# Reading an antibody interface with GlcG, side chain by side chain

The starting design was an antibody Fv modelled against a mostly helical face of the GlcG protein. Its VH loops lay across a helix near the target's N-terminus, while VL met the C-terminal end.

Target sequence: MLTVNRLNQTEAKLIIDGAVDKANELGIPMCISVVDESGSLLAFERMDGGKIHSITISQDKAFTAASARKGTHEFNQACIPGHENNLFGIHTALGGRMCIVGGGLPIYANGEVVGGIGVSSGSPEQDLGCAQAGVDTFSRISVL

Starting design: VH: QITLKESGPTLVKPTQTLTLTCTVSGFPRNNLTAHWIRQPPGKALEWLGVIFRSDYKLYNAAFMSRLTITKDNSKNQVVLTMNNMDPVDTATYYCARIRPSIGAIYYWGQGTLVTVSS VL: DIQMTQSPSSLSASVGDRVTITCKASQDINDELAWYQQKPGKAPKLLIYDASSRATGVPDRFSGSGYGTDFTFTISSLQPEDIATYFCQQTLRIQTTFGQGTKLEIK

Predicted starting complex, target first:
């Protein structure tokens, strides 16, 4: 029997608050998804002006980050055909749910992945900045 | 323009309950996160607590037995309630907005001096 | 609970002087430190965040450095309008704590 640590709804909403704060600083309305450690959706927010296709993309970024335990931008280089340690084709797995575009990050507590965040509607760097702000917000509210 | 303004009594008797209201403007109505911070005369700032836009609350352990923070989104207000006031609670009370991504306070209210005396 | 200790508690300096204030954390806080200026009767104003990043509109004469437990705030050339109390804040946790402040006066 395994015991797992899982983000709760309150934590997921606070993570979204941090990402929204960064999105407002950038002036770019975003779609923001937070998932649990299994990649299952806990909370979602579409800011007014967030792109419609970014709804699903943010969910896929969050799912990918939590389940793969790494940032979605890390897949970008690994998916170049001919690249050493090539993962080309992974983005076609799971019905296309594996997102290789930056903007997804795993969420850690005590060295364990407890969830993931995905942000979409800006550039990959802007999306990643918002995702990082969500991760940082969780770090500030975590109790040792 | 983003502003925070504290309002409430400036004089409170010992054992009474203090109620202070922070009115927030210039933020979206659904983004009503605010912190309460106080400064006793000539002393360091003390963080009292926070209420997030999601209604989640965190309090300083030293005050949590007598401290309540609530909000009213329809009025853009965050309310501090502190029971059983004592002369040592004399301070300037600030509402503030911390940016969650960096933890620093970008927006301060002007503060209100609350004196606790007989 | 993270304790923040500033020194000195007060300081007197002349216009044009270099002023240095230190802040020490009771545990490692990485670069999670902010510096504030507070003029008499006014709310604090953010000057520095993340130990060394200047907030928007803050003059170049204000700077910060440090990592871990030991942090320094510097005014490179003191101006008359810099009379204030300066204090640090640990930003590592949302349950934040502040230094006791340094009162700066002009000779």
């Amino acid at each position: 029997m395994l015991t797992v640590n899982r983000l709760n709804q309150t934590e997921a909403k606070l993570i979204i608050d941090g990402a929204v704060d960064k999105a407002n600083e950038l002036g770019i309305p975003m779609c923001i998804s937070v998932v649990d450690e299994s990649g299952s959706l806990l909370a979602f927010e579409r800011m007014d002006g967030g792109k419609i296709h970014s709804i699903t993309i943010s969910q896929d970024k969050a799912f990918t980050a939590a389940s793969a335990r790494k940032g979605t931008h890390e897949f970008n280089q690994a998916c170049i055909p001919g690249h050493e340690n090539n993962l080309f084709g992974i983005h076609t797995a799971l019905g296309g749910r594996m997102c290789i575009v930056g903007g997804g990050l795993p969420i850690y507590a005590n060295g364990e992945v407890v969830g993931g965040i995905g942000v979409s509607s800006g550039s990959p760097e802007q999306d990643l900045g918002c995702a990082q702000a969500g991760v940082d917000t969780f770090s500030r509210i975590s109790v040792l | 323009q983003i502003t925070l303004k504290e309002s409430g009594p400036t004089l409170v008797k010992p054992t009474q309950t203090l109620t202070l209201t922070c009115t927030v403007s210039g933020f979206p109505r659904n983004n009503l996160t605010a912190h309460w911070i106080r400064q006793p005369p000539g002393k360091a700032l003390e963080w009292l607590g926070v209420i997030f836009r999601s209604d989640y609350k965190l309090y300083n352990a030293a005050f949590m037995s007598r401290l309540t923070i609530t909000k009213d989104n329809s009025k853009n207000q965050v309310v501090l309630t502190m029971n059983n006031m004592d002369p040592v609670d004399t301070a300037t009370y600030y509402c503030a907005r911390i940016r969650p991504s960096i933890g620093a306070i970008y927006y301060w209210g002007q503060g209100t001096l609350v004196t606790v005396s007989s | 609970d993270i304790q923040m200790t500033q020194s000195p508690s007060s300081l007197s300096a002349s216009v044009g002087d270099r002023v240095t204030i230190t802040c020490k954390a009771s545990q490692d806080i990485n670069d999670e430190l902010a510096w504030y200026q507070q003029k008499p009767g006014k709310a604090p104003k953010l000057l520095i965040y993340d130990a060394s990043s200047r907030a928007t509109g803050v003059p170049d004469r204000f700077s910060g450095s440090g990592y871990g437990t030991d942090f320094t705030f510097t005014i490179s050339s003191l101006q008359p309008e810099d009379i204030a109390t300066y204090f640090c804040q640990q930003t590592l946790r949302i349950q934040t704590t502040f230094g006791q402040g340094t009162k700066l006066e002009i000779k």

Binder residues carry a VH or VL label and are numbered sequentially along each chain. In CDR-H2, VH Phe52 and Tyr56 rested against target Leu14, and VH Arg53 formed salt bridges with target Asp17 and Glu45. In CDR-H3, VH Arg99 paired with target Glu25, and VH Pro100 sat against target Asp21 and Thr137. VL Glu32, Thr91 and Ile94 gathered around target Arg140.

All structures and effects on binding here were computed, not measured. Each trial added mutations to the template, meaning the best design up to that point, and was compared with it.

## Trial 1: VH p.Tyr56Glu and p.Gly103Ser

The variant with VH p.Tyr56Glu and p.Gly103Ser was expected to bind about as tightly as the template. Glutamate kept the tyrosine's contacts with target Thr10 and Leu14, suggesting that these did not require a ring. In CDR-H3, serine only grazed target Arg140, as glycine had. VH Asn31 gained a hydrogen bond to target Asp21, but neither mutation was kept.

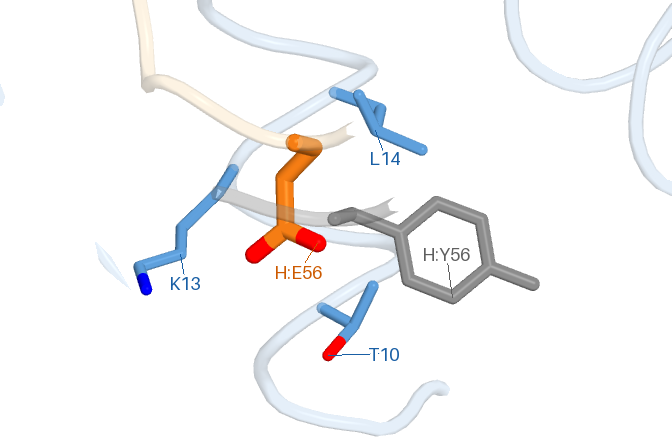
VH p.Tyr56Glu, with the old side chain in gray, the new one in orange, and target Thr10, Lys13 and Leu14 in blue. In every panel, a dashed line is a polar contact in that particular model; some don't hold up in repeat predictions, and the text doesn't count them.

## Trial 2: VH p.Arg53Tyr and p.Gly103Ala

The affinity prediction for VH p.Arg53Tyr with p.Gly103Ala was a decline from the template. Tyrosine still leaned on target Asp17 but, being uncharged, lost the salt bridges to target Asp17 and Glu45. Alanine hardly reached target Arg140. The lost charge pairing is a plausible cause, although VH Arg29 took over the bridge to target Glu45. The template stayed.

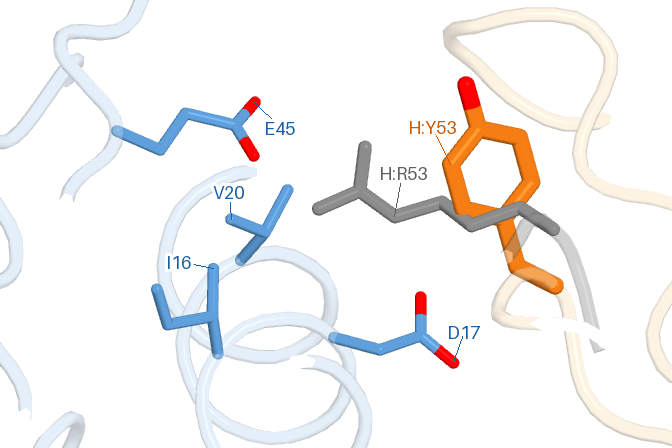
VH p.Arg53Tyr beside target Ile16, Asp17, Val20 and Glu45.

## Trial 3: VH p.Ser54Arg and p.Gly103Tyr

Predicted binding with VH p.Ser54Arg and p.Gly103Tyr worsened. Where serine had brushed target Lys13, Leu14 and Asp17, arginine made a salt bridge with Asp17. The new tyrosine lay against target Arg140 and hydrogen-bonded to target Asp136. These apparent gains do not explain the decline, and both mutations were dropped.

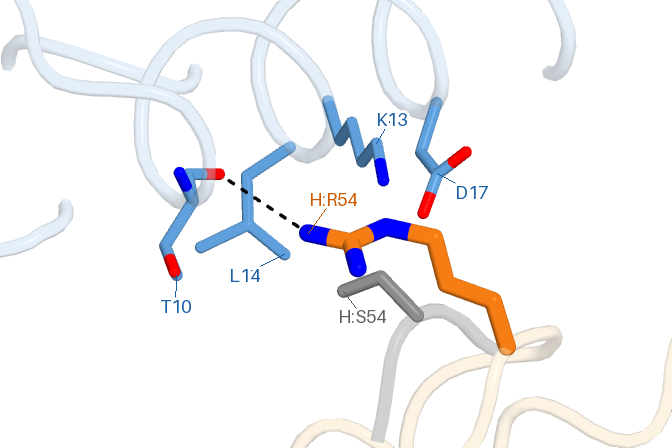
VH p.Ser54Arg with target Thr10, Lys13, Leu14 and Asp17.

## Trial 4: VH p.Tyr56Gln and p.Ser101Lys

VH p.Tyr56Gln with p.Ser101Lys made a worse predicted binder. Glutamine preserved the contacts with target Thr10 and Leu14. VH Ser101 had nestled against target Ala133, with a backbone hydrogen bond to target Arg140, whereas lysine only skimmed target Lys22 and Glu25. The longer side chain may not have fitted there, though it was not tested alone. The template was unchanged.

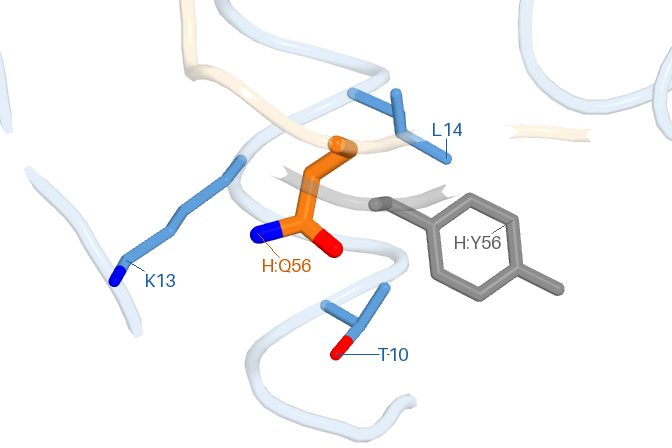
VH p.Tyr56Gln near target Thr10, Lys13 and Leu14.

## Trial 5: VH p.Phe52Arg and VL p.Arg93Lys

With VH p.Phe52Arg and VL p.Arg93Lys introduced, modelled affinity fell. VH Arg52 stayed against target Leu14 and added a salt bridge to target Asp21. In CDR-L3, VL Lys93 lost the contact with target Leu144 and made only glancing ones nearby. Either that loss or placing a charge beside a hydrophobic leucine could have been responsible. Neither mutation went forward.

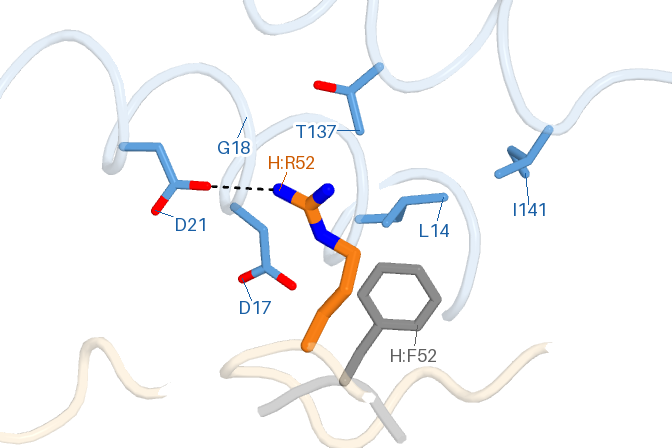
VH p.Phe52Arg among target Leu14, Asp17, Gly18, Asp21, Thr137 and Ile141.

## Trial 6: VH p.Pro100Ala and p.Gly103Asn

VH p.Pro100Ala with p.Gly103Asn was computed to be favorable for binding. Alanine kept proline's contact with target Asp21 but left target Thr137, and the backbone hydrogen bond switched from target Arg140 to Glu25. Asparagine settled against target Arg140 and hydrogen-bonded to it, where glycine had scarcely made contact.

Elsewhere, VH Tyr56 and Leu58 reached target Ile141, while VH Arg99 lost its salt bridge to target Glu25. Proline restricts the backbone, so removing it may have let the loop reseat, but the credit cannot be divided between the mutations. Both entered the template.

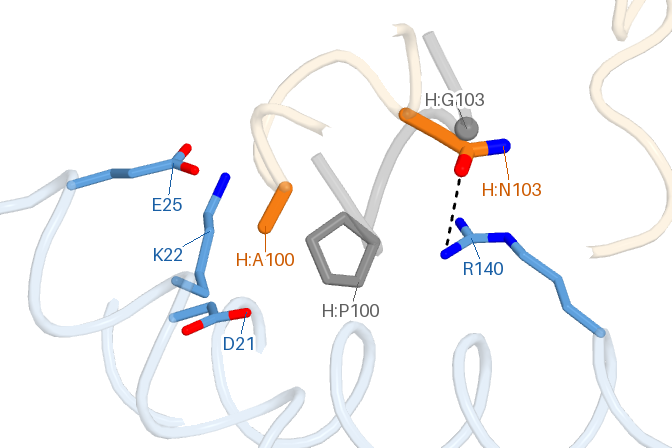
VH p.Pro100Ala and p.Gly103Asn, with the old binder laid onto the new pose, beside target Asp21, Lys22, Glu25 and Arg140.

## Trial 7: VH p.Pro28Glu and p.Ala100Lys

The variant carrying VH p.Pro28Glu and p.Ala100Lys was expected to bind more tightly than the template. In CDR-H1, glutamate turned a faint touch on target Asn24 into close contact and a hydrogen bond. Lysine retained alanine's contacts, extended to target Lys22 and Ala133, and hydrogen-bonded to target Thr137. VH Ser101 gained a hydrogen bond to target Lys22, while VH Asn103 lost its bond to target Arg140.

Both new residues sat near like charges, the glutamate by target Asp21 and the lysine by target Arg140. The added contact presumably outweighed any repulsion, and this variant became the template.

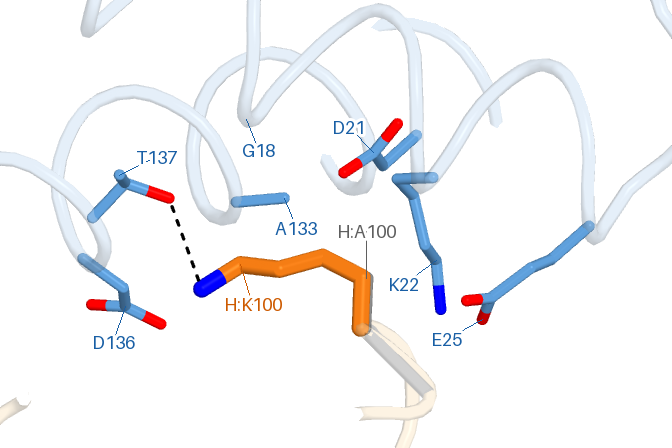
VH p.Ala100Lys with target Gly18, Asp21, Lys22, Glu25, Ala133, Asp136 and Thr137.

## Trial 8: VL p.Arg93Asn

The affinity prediction for VL p.Arg93Asn showed no real departure from the template. Arginine had been resting on target Ser142, and the shorter asparagine only brushed target Arg140 and Ser142. That contact seemed to contribute little. Arginine was retained.

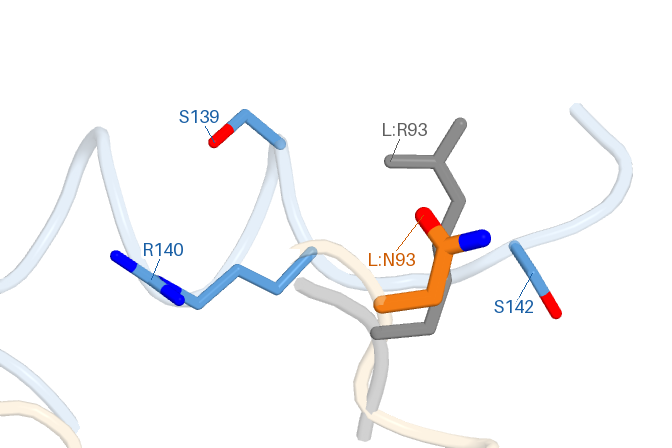
VL p.Arg93Asn near target Ser139, Arg140 and Ser142.

## Trial 9: VL p.Glu32Asp

Modelled binding with VL p.Glu32Asp held. Aspartate is one methylene shorter than glutamate, yet it made the same salt bridge from CDR-L1 to target Arg140, whose flexible side chain could probably absorb the difference. The template kept glutamate.

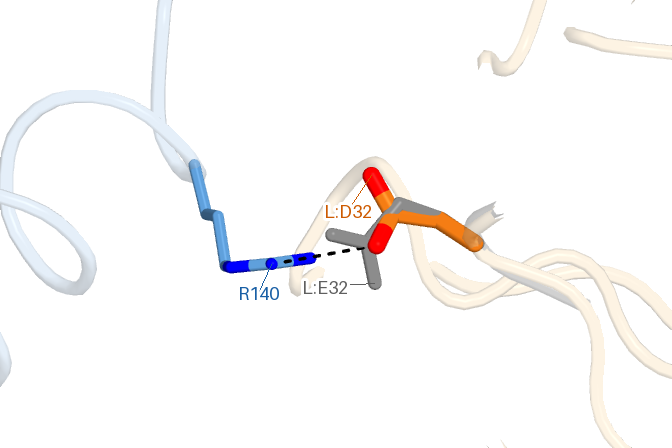
VL p.Glu32Asp beside target Arg140.

## Trial 10: VH p.Lys100Ile

VH p.Lys100Ile made a better predicted binder. Isoleucine fitted against target Asp21, Lys22 and Glu25 and kept the backbone hydrogen bond to Glu25, giving up target Ala133 and Thr137. Charged residues have hydrocarbon stems, which a branched aliphatic side chain can cover. That fit, and the removal of a positive charge near target Arg140, may account for the gain.

Target Arg140 regained its hydrogen bond with VH Asn103 but lost its links to VL Glu32 and Thr91. Isoleucine was carried into the template.

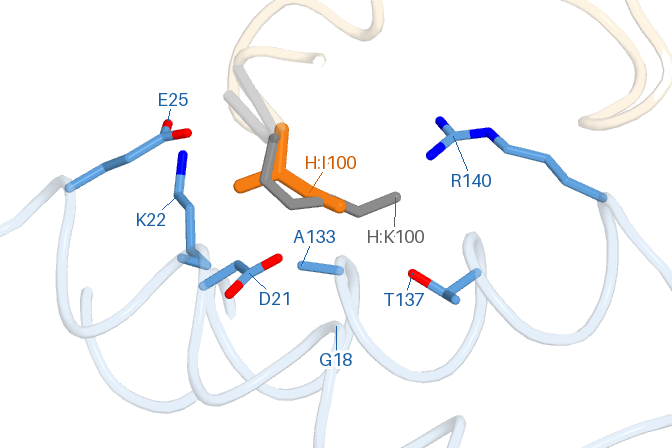
VH p.Lys100Ile among target Gly18, Asp21, Lys22, Glu25, Ala133, Thr137 and Arg140.

## Trial 11: VH p.Ile100Tyr

With VH p.Ile100Tyr introduced, predicted affinity fell sharply. Tyrosine lay against target Gly18 and Asp21, leaving Lys22 and Glu25, and its backbone hydrogen bond moved to Asp21. VH Ser101 also lost its bond to target Lys22. The bulky ring probably displaced the loop along the helix. Isoleucine stayed.

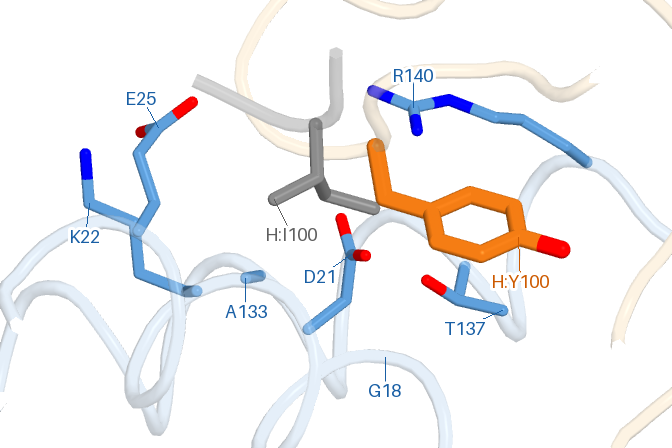
VH p.Ile100Tyr with target Gly18, Asp21, Lys22, Glu25, Ala133, Thr137 and Arg140.

## Trial 12: VH p.Phe52Tyr

VH p.Phe52Tyr had essentially no computed effect on binding. Phenylalanine had contacted target Leu14 and Asp17, while tyrosine kept only Leu14. An aromatic ring on that leucine seemed sufficient, with or without a hydroxyl. The template kept phenylalanine.

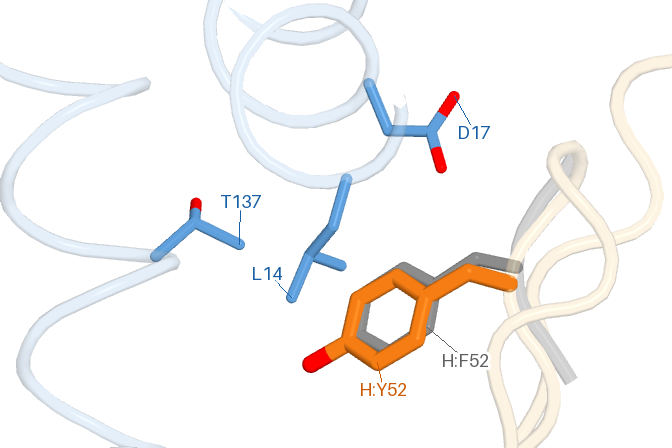
VH p.Phe52Tyr beside target Leu14, Asp17 and Thr137.

## Trial 13: VH p.Glu28His and p.Ile100Asn

The variant with VH p.Glu28His and p.Ile100Asn was expected to bind far more weakly than the template. Histidine met target Asn24 as glutamate had. Asparagine kept target Asp21 and the backbone bond to target Glu25, but no longer covered Lys22 or Glu25. VH Ser101 lost its hydrogen bond to target Lys22, and VL Ile94 slipped off target Ile141. The contacts point toward the loss of isoleucine's nonpolar surface, although histidine may have contributed. Both mutations were discarded.

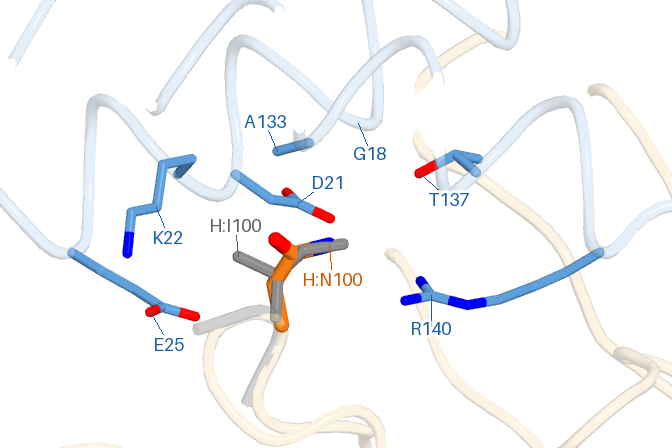
VH p.Ile100Asn among target Gly18, Asp21, Lys22, Glu25, Ala133, Thr137 and Arg140.

## Trial 14: VL p.Arg93Ser

The affinity prediction for VL p.Arg93Ser was about level with the template. Arginine now lay against target Val143. Serine kept that contact and added a hydrogen bond to the valine's backbone, and VL Leu92 also reached it. Contacts with this possibly mobile tail appeared to count for little, and the mutation was not kept.

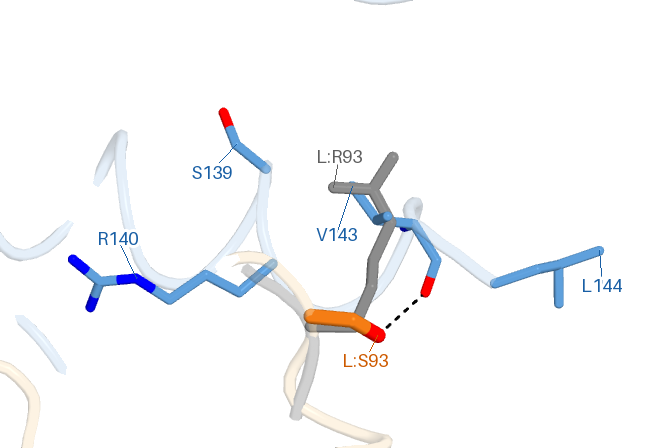
VL p.Arg93Ser near target Ser139, Arg140, Val143 and Leu144.

## The resulting design and what GlcG asks of a binder

The best design came from trial 10. It differed from the start by VH p.Pro28Glu, p.Pro100Ile and p.Gly103Asn, and was predicted to bind far better, with a confidently modelled interface.

Final design: VH: QITLKESGPTLVKPTQTLTLTCTVSGFERNNLTAHWIRQPPGKALEWLGVIFRSDYKLYNAAFMSRLTITKDNSKNQVVLTMNNMDPVDTATYYCARIRISINAIYYWGQGTLVTVSS VL: DIQMTQSPSSLSASVGDRVTITCKASQDINDELAWYQQKPGKAPKLLIYDASSRATGVPDRFSGSGYGTDFTFTISSLQPEDIATYFCQQTLRIQTTFGQGTKLEIK

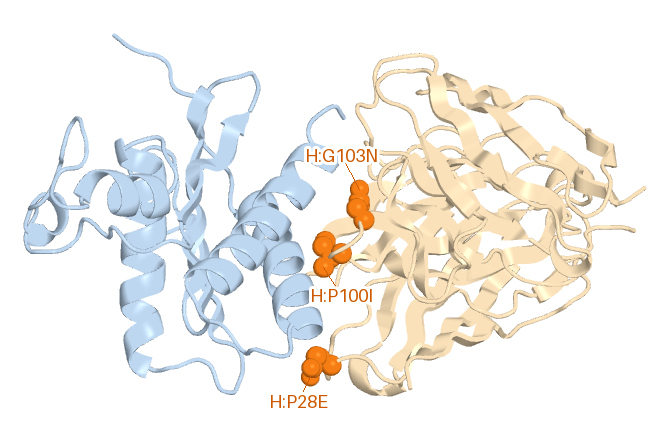
The whole final complex, with the target in pale blue, the binder in pale orange and the side chains that differ from the start as orange spheres.

The clearest preference was at VH position 100. The predictions favored a medium-sized aliphatic side chain covering target Asp21, Lys22 and Glu25, with isoleucine ahead of lysine and far ahead of tyrosine. Nearby, they favored a small VH Ser101 bonded to target Lys22 and Glu25, VH Asn103 on target Arg140, and VH Glu28 against target Asn24, though these positions were only changed in pairs.

In CDR-H2, the favored designs kept an aromatic ring at VH position 52 on target Leu14, a positive VH Arg53 pairing with target Asp17 and Glu45, and a small VH Ser54 hydrogen-bonded to Asp17. VH position 56 appeared more tolerant, VL position 32 accepted either acid, and VL position 93 accepted asparagine or serine.

The predictions argued most directly against a bulky ring at VH position 100. On the weaker evidence of paired mutations, they also discouraged asparagine there, removing the charge at VH position 53, and placing long, positive side chains at VH positions 52, 54 or 101.